# Designing a minibinder against a DUF2634 domain-containing protein from Bacillota

Target sequence: MELKLTDGKYILGSYQTPEQTDGIEETLQRVLMKLKARRGAFIPLPEYGSRLHLLNREKPSNRIAAARQYVLEALDDEKELELMTLDLLTETDGEAKLSLSFTYKGLYTVAVEAAI

Starting binder: DDLEELLRKRFKEFDEELGGSDDEEELEEAVRKFLRFLERLRREFSEEGSEEEYKKELKEVLNAYPASFFKVLKPAEEGNGDGDITIRVYKAQ

Predicted complex (target, then binder):
């Protein structure tokens, strides 16, 4: 299942309703929203969201460490996720491509790919 | 408990408002009303010294209704940000 957000419209690519799951689909949705939302923009709960939208303002030498910090900060209440890998590639046009993997409950691998 | 139930009920009403209209102005008004409700409630709890309880319960409810909440989080107000983040989240093999 992939969850995408494009052009200000909500696009949810769920092709199957799972009958009995360990909460994996809900977790995918929470991860998407917590990384996509801009930390500080939701005034009733300013701690919600990530600073990933600020990553390109960091010095290039600090960007991998900052990306790790921003991801863990955004997902700090997800106690069943463990970050396994983080790769950051900056394209010549300045766009950053971030690739993450987590384990969820030790059972599933959750992958994230973001263009920032 | 009473706060969590209040928030869940209001989120359910909000989700129904979003699903019941394709009119952009109606959707924007629904979001504004929802945000005003949350901010008023936050202020009431802050005045009683209970803002941390409010934040805890709101986070729990947001964690239960992430798809409905997306329309609230659309970040168009900060005009000088680097625009849109494209993100994919999926279960890998």
């Amino acid at each position: 299942m992939e969850l995408k957000l494009t052009d200000g419209k909500y696009i949810l690519g769920s092709y199957q309703t799972p009958e009995q799951t360990d909460g994996i689909e809900e977790t995918l949705q929470r991860v998407l929203m917590k990384l996509k939302a801009r930390r500080g923009a939701f005034i009733p709960l300013p701690e919600y969201g990530s600073r990933l939208h600020l990553l390109n303002r960091e010095k290039p030498s600090n960007r991998i460490a900052a990306a790790r910090q921003y991801v863990l900060e955004a997902l700090d209440d997800e106690k069943e996720l463990e970050l396994m890998t983080l790769d950051l590639l900056t394209e010549t046009d300045g766009e950053a491509k971030l690739s993450l993997s987590f384990t969820y409950k030790g059972l599933y691998t959750v992958a994230v790919e973001a263009a920032i | 408990d009473d706060l969590e139930e209040l928030l869940r009920k209001r989120f359910k009403e909000f989700d129904e408002e979003l699903g019941g209209s394709d009119d952009e102005e109606e959707l924007e008004e629904a979001v504004r009303k929802f945000l005003r409700f949350l901010e008023r409630l936050r202020r009431e709890f802050s005045e009683e010294g209970s803002e941390e309880e409010y934040k805890k319960e709101l986070k729990e409810v947001l964690n239960a209704y992430p798809a409905s909440f997306f329309k609230v989080l659309k970040p168009a107000e900060e005009g000088n940000g680097d625009g849109d983040i494209t993100i994919r989240v999926y279960k890998a093999q």

Every structure and binding outcome here comes from prediction, and none has been measured.

## Helix 4 and the binder's strand

Round 1 makes the binder substitutions Leu73Phe/Ile87Met, which weaken predicted affinity for the target. In helix 4, Leu73 lies against target Met33, Phe42 and Tyr48, whereas the bulkier Phe73 meets target Ala37 and Ala41. On the strand, Met87 leaves target Leu35, Lys36 and Ala114 for Leu28 and Val31, and the binder shifts. Either side chain may fit poorly, and the starting sequence remains the working design.

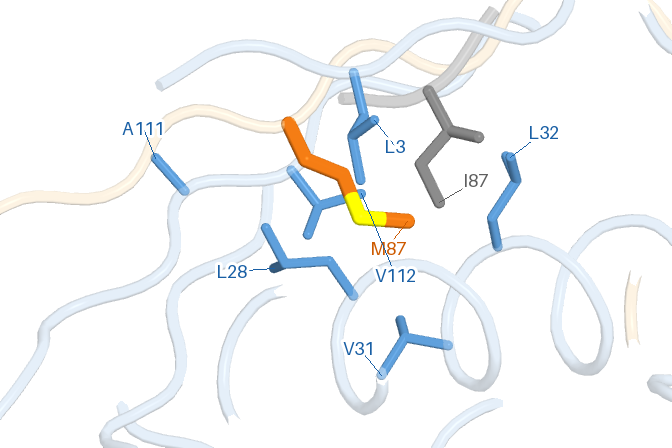
Ile87Met near target Leu28, Val31, Leu32 and Val112, with the old binder laid onto the new pose, the old side chain gray, the new one orange and target residues blue. Each close-up shows one of several predicted models, with close polar atoms joined by dashes; the discussion ignores those that don't recur across predictions.

Round 2 tries Pro66Val, and relative to the working design, modelled binding deteriorates sharply. Pro66 in binder helix 4 rests against target Gln29 and Arg30, but with valine the binder cannot be placed reliably. Both side chains are small and nonpolar, which suggests that proline's constraint on the backbone is what matters. Proline stays.

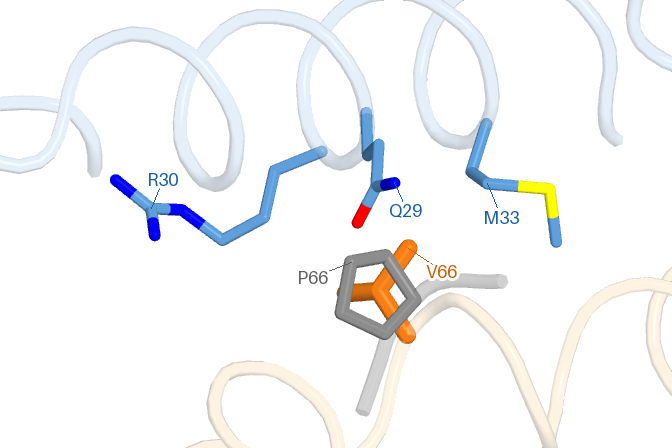
Pro66Val beside target Gln29, Arg30 and Met33.

Following Phe69Val/Ala92Gln in round 3, the complex is predicted to be about equally stable. Binder position 69, in helix 4, trades target Phe42 for Tyr48, so it still has an aromatic partner. Just past the strand, Gln92 keeps the backbone hydrogen bond to target Thr109 and also reaches Ala111. Neither substitution is carried forward.

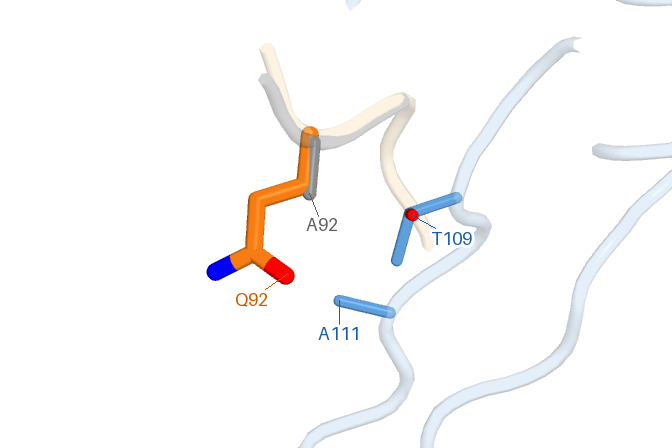
Ala92Gln with target Thr109 and Ala111.

In round 4, Val89Ala/Tyr90Arg lowers predicted affinity and is dropped. The strand's Val89 sits among target Leu28, Val31, Leu32 and Val112, a hydrophobic patch that alanine only grazes. Arg90 preserves backbone pairing with target Ala111 but loses tyrosine's contacts with target Glu2 and Glu113. An underfilled patch is a plausible cause, though this round cannot separate the substitutions.

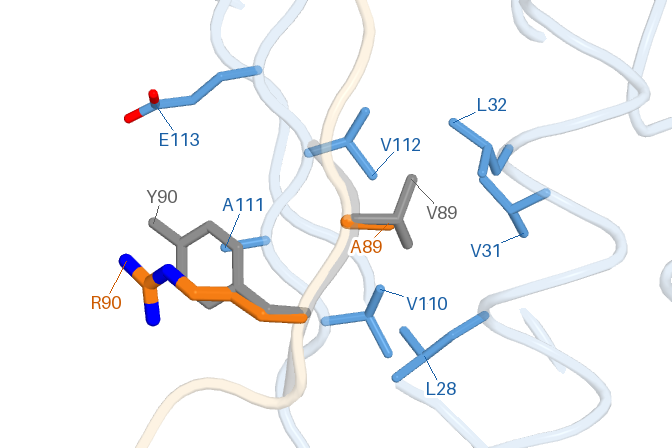
Val89Ala/Tyr90Arg with target Leu28, Val31, Leu32 and Val110 through Glu113.

Round 5 tests Glu78Gln/Ile87Val, and computed binding is essentially unchanged. The binder's loop residue Glu78 only brushes target Arg38, and Gln78 has no lasting partner. Val87 holds on to target Leu32 and Lys36 while losing Leu35, Val112 and Ala114, so a shorter branched side chain appears sufficient. The working design stays as it is.

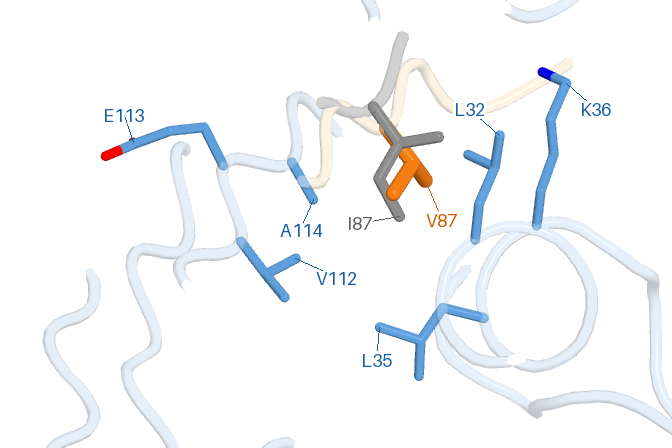
Ile87Val among target Leu32, Leu35, Lys36, Val112 and Ala114.

With Ile87Met alone in round 6, the modelled complex is less stable. Met87 again moves toward target Leu28 and Val31 and forms a backbone hydrogen bond with target Leu3. The binder shifts as well, so this substitution is enough to displace it without Leu73Phe. Isoleucine and valine branch close to the backbone and favor strands, and the longer, flexible methionine probably holds this segment in place less well. Ile87 is retained.

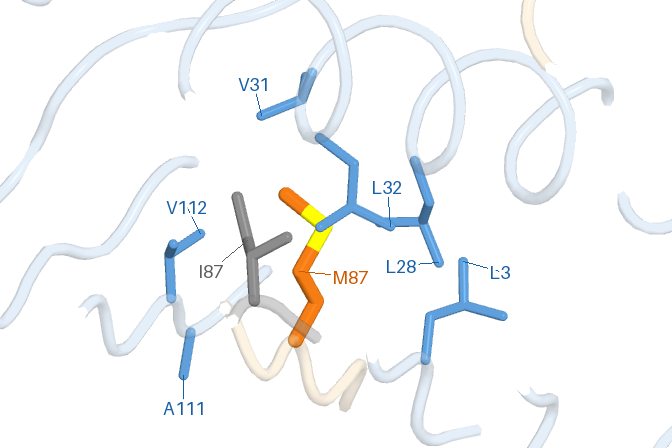
Ile87Met near target Leu3, Leu28, Val31 and Leu32, with the old binder laid onto the new pose.

## Helix 3, helix 4 and the strand pairing

In round 7, Arg10Gln/Asn63Arg improves predicted affinity and becomes the working design. Binder position 10, in helix 1, has no steady target contact before or after. In helix 3, Asn63 hydrogen bonds to target Lys34 and Asp77; Arg63 gives up those bonds, still lies against target Arg30, and brings its positive charge near both Arg30 and Lys34.

That exchange does not readily explain a gain. A new salt bridge from binder Lys59 to target Glu47 may contribute, but neither substitution can be credited alone.

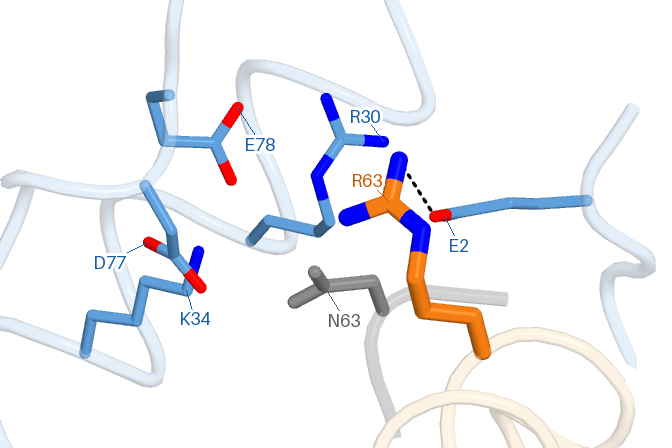
Asn63Arg with target Arg30, Lys34, Asp77 and Glu78.

Round 8 introduces Pro66Leu/Tyr90Phe, and predicted binding falls far below that of the working design. Binder Pro66 now only skims target Leu3, whereas Leu66 settles on target Met33, Phe42 and Tyr48 in a different pose. Phe90 lacks the hydroxyl for a hydrogen bond to target Glu113, and its backbone pairs with target Thr109 instead of Ala111. The new hydrophobic contacts apparently cannot offset the rearrangement, and the pair is discarded.

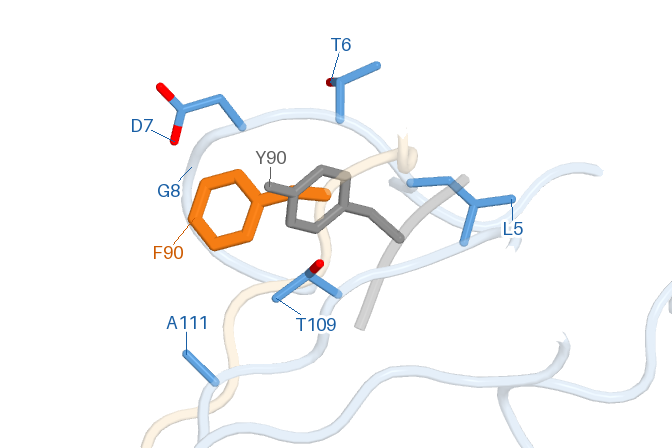
Tyr90Phe near target Leu5 through Gly8, Thr109 and Ala111, with the old binder laid onto the new pose.

Following Pro66Phe/Asp84Ile in round 9, the computed complex is much less stable. Phe66 finds the same target Met33, Phe42 and Tyr48, again with the binder docked differently. In the loop before the strand, Ile84 cannot make Asp84's salt bridge to target Arg38. A large hydrophobic residue at 66 may compete for the patch normally held by binder Leu73, though the lost charge could also matter. Neither is kept.

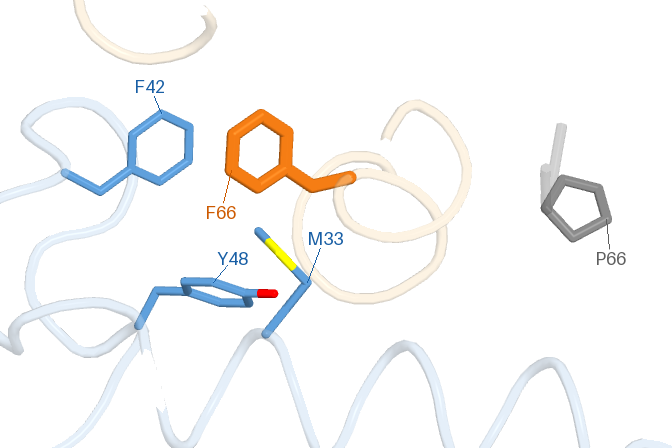
Pro66Phe with target Met33, Phe42 and Tyr48, with the old binder laid onto the new pose.

In round 10, Ile87Val/Arg88Lys leaves expected affinity about as it is and is not adopted. Val87 loses target Leu35 but retains Leu32 and Lys36. Lys88 preserves both the positive charge and the backbone hydrogen bond to target Glu113, so the strand seems to accommodate these conservative changes.

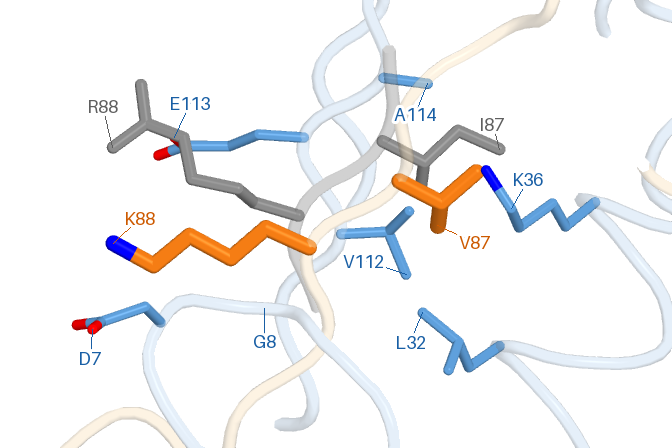
Ile87Val/Arg88Lys with target Leu32, Lys36 and Val112 through Ala114.

Round 11 makes Lys55Glu, and relative to the working design, predicted binding improves. Lys55 in helix 3 touches target Leu45 and forms a salt bridge with target Glu47. Glu55 keeps only the Leu45 contact, and binder Lys59 loses its own bridge to Glu47.

Meanwhile, binder Leu58 regains target Leu45, and binder Arg42 moves its hydrogen bond from the backbone of target Ile43 to that of Pro44. Better seating on this target loop may outweigh the salt bridges, which often contribute little when exposed to water. Glu55 joins the working design.

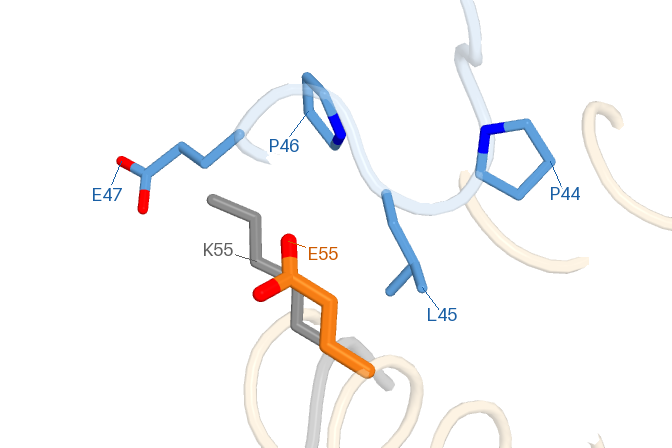
Lys55Glu beside target Pro44, Leu45, Pro46 and Glu47.

After Ile87Val/Tyr90Arg in round 12, the modelled complex is about as stable as before. Val87 touches target Leu32, Leu35 and Lys36, as isoleucine does. Arg90 loses the hydrogen bond to target Glu113 but lies against Glu2 and stays paired with Ala111. This tolerance points to Val89Ala as the likelier problem in round 4, although the background differs. The working design is unchanged.

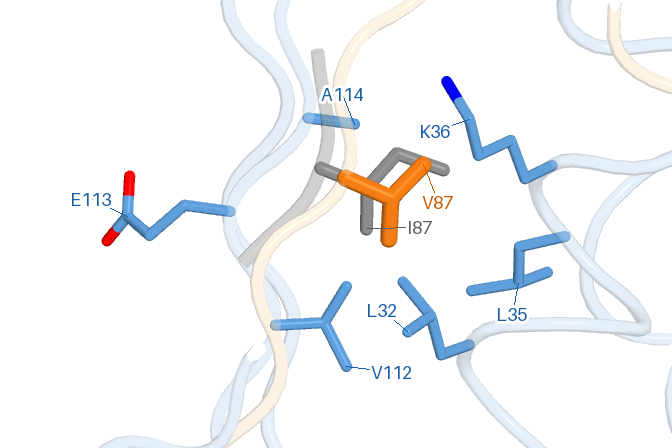
Ile87Val with target Leu32, Leu35, Lys36 and Val112 through Ala114.

## Helix 4 and the helices behind the interface

In round 13, Leu27Phe/Ala76Ser greatly weakens predicted affinity and is set aside. Binder position 27, in helix 2, makes no steady target contact with either side chain. Ala76 in helix 4 nestles against target Ala41 and Phe42 and shares a backbone hydrogen bond with target Arg38, all of which Ser76 loses. A polar hydroxyl may suit this nonpolar spot poorly, or the larger Phe27 may disturb the binder's fold.

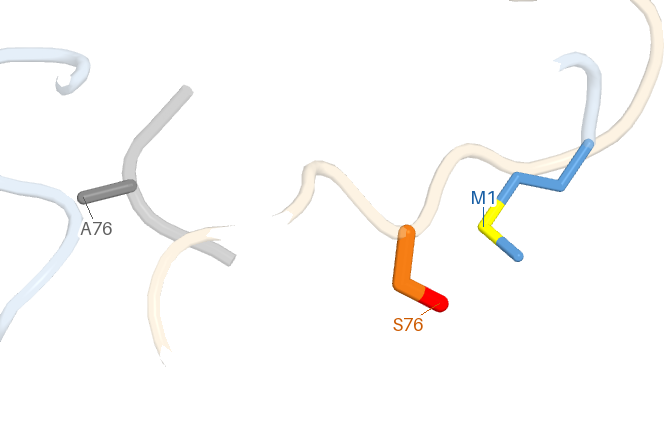
Ala76Ser with target Met1, with the old binder laid onto the new pose.

Round 14 tests Ala76Met alone, and computed binding deteriorates. Met76 still touches target Ala41 and Phe42, but the backbone bond to target Arg38 disappears. Binder Leu73 also loses target Met33, and binder Glu77 loses target Ala37. The longer side chain probably props helix 4 away from the surface, and alanine stays.

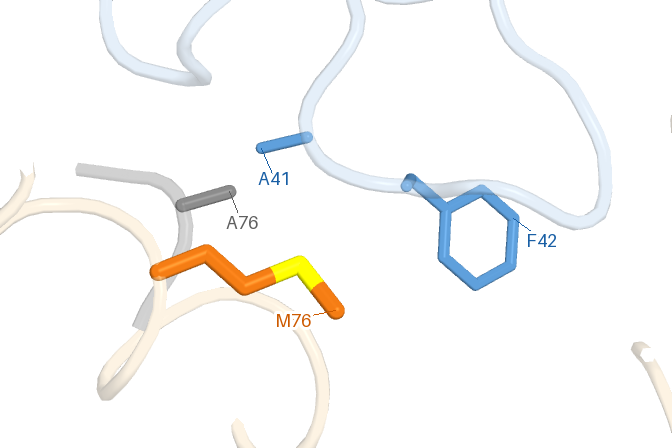
Ala76Met beside target Ala41 and Phe42.

Following Leu7Ile in round 15, the complex is predicted to be far less stable. Neither residue at this helix 1 position has a steady target contact. Binder Arg42 loses its hydrogen bond to target Pro44 and binder Glu55 comes near the like-charged target Glu47, but the contacts hardly explain so large an effect. Isoleucine's branching may unsettle the helical bundle. Leu7 is retained.

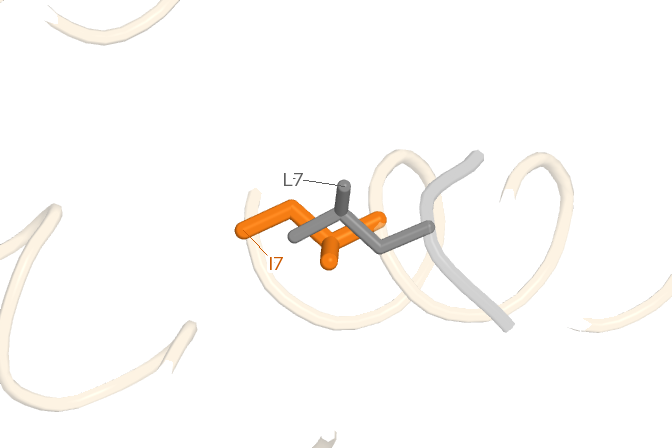
Leu7Ile, with no target residue close enough to be drawn.

## The helix 3–helix 4 junction and the strand

In round 16, Lys59Arg/Pro66Ala sharply reduces predicted affinity and is rejected. In the working design, Lys59 rests on target Leu45 and Pro66 on target Tyr10, while the variant has no dependable placement. Arg59 may contribute, but the result fits the idea that position 66 needs proline's backbone geometry more than a particular size.

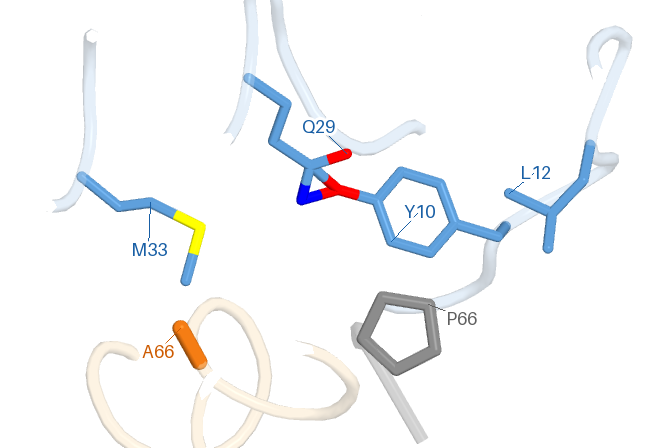
Pro66Ala near target Tyr10, Leu12, Gln29 and Met33, with the variant laid onto the earlier design's pose.

Round 17 brings Thr86Asp/Ala92Leu, and modelled binding drops far below the working design's. Asp86 keeps the backbone bond to target Ala115, and Leu92 keeps that to target Thr109 while also touching Ala111, so the contacts do not account for the loss. Aspartate is a poorer strand former than threonine and position 92 tolerates glutamine in round 3, which makes Asp86 a suspect without isolating it. Both are dropped.

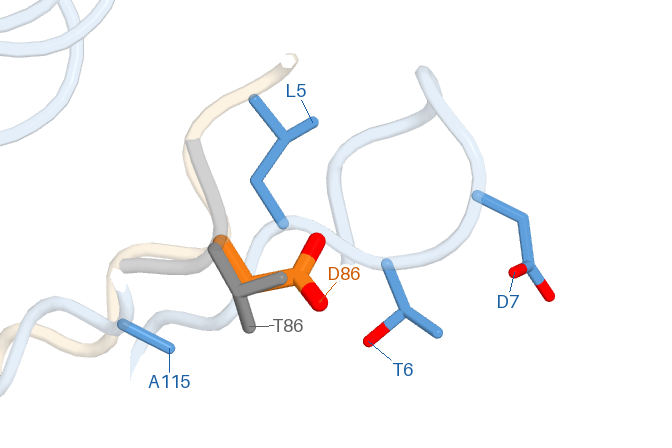
Thr86Asp with target Leu5, Thr6, Asp7 and Ala115.

After Arg63Asn/Arg88Phe in round 18, the predicted complex is much less stable. Binder Arg63 sits near target Arg30, while Arg88 lies against target Glu2 and pairs with the backbone of Glu113. The variant's pose is too uncertain to read new contacts from. It undoes part of round 7 and removes a positive charge beside acidic target residues, and either could be responsible. Both arginines stay.

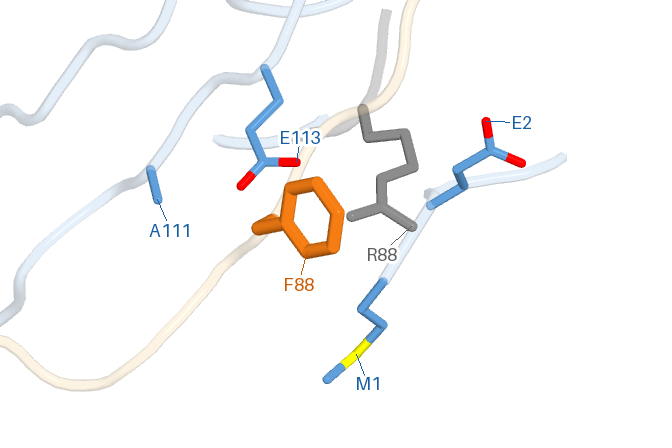
Arg88Phe near target Met1, Glu2, Ala111 and Glu113, with the variant laid onto the earlier design's pose.

In round 19, Ala67Pro severely weakens expected affinity and is not kept. Ala67 in helix 4 touches target Lys9, and with proline no convincing binding arrangement emerges. Proline lacks a backbone amide hydrogen and restricts its neighbor, so placing one directly after binder Pro66 may distort the helix.

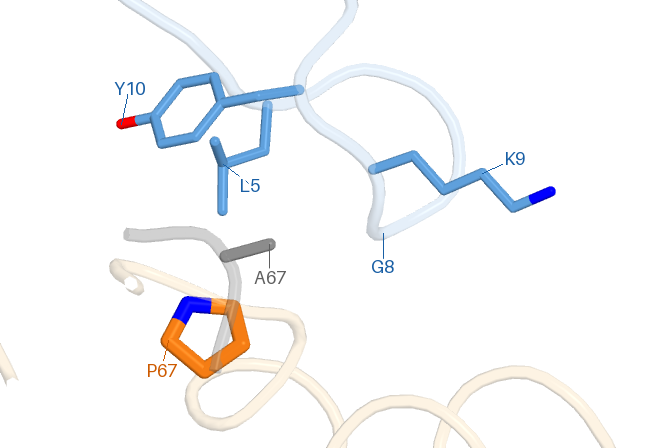
Ala67Pro near target Leu5, Gly8, Lys9 and Tyr10, with the variant laid onto the earlier design's pose.

## The whole interface

The best design overall carries Arg10Gln/Lys55Glu/Asn63Arg. It is predicted to bind far better than the start, with a confidently modelled interface.

Final binder: DDLEELLRKQFKEFDEELGGSDDEEELEEAVRKFLRFLERLRREFSEEGSEEEYEKELKEVLRAYPASFFKVLKPAEEGNGDGDITIRVYKAQ

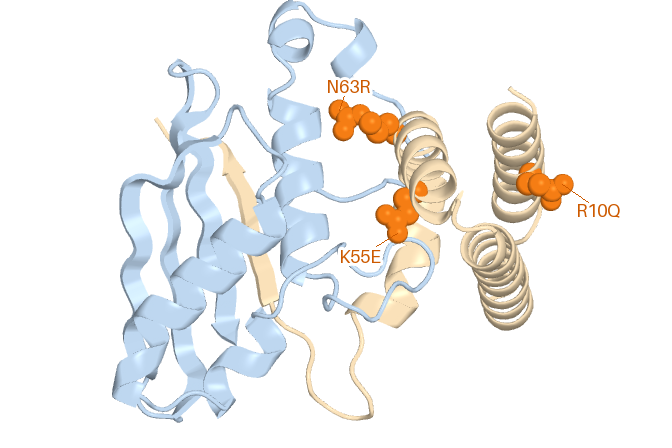
The final complex, with the target pale blue, the binder pale orange and the side chains that differ from the start as orange spheres.

The predictions favor a binder strand that pairs with the target backbone from Thr109 to Ala115 and presents branched hydrophobic side chains to the target helix spanning Leu28 to Lys36. Position 87 takes isoleucine or valine but fares worse with methionine, and Val89 is best left at full size. Lysine at 88, arginine at 90 and glutamine at 92 appear tolerable, while aspartate at 86 and phenylalanine at 88 are suspect.

On the helical side, they favor nonpolar residues such as binder Phe69 and Leu73 over target Met33, Phe42 and Tyr48, and a small alanine at 76 against target Ala41 and Phe42. Binder helices 2 and 3 cover target Pro44 and Leu45, with glutamate preferred to lysine at 55. Arg63 is supported only together with Gln10.

The changes to avoid are replacing Pro66, adding proline at 67 and swapping Leu7 for isoleucine. Each comes with a large predicted loss, which suggests that residues shaping the binder matter even when they touch little or none of the target.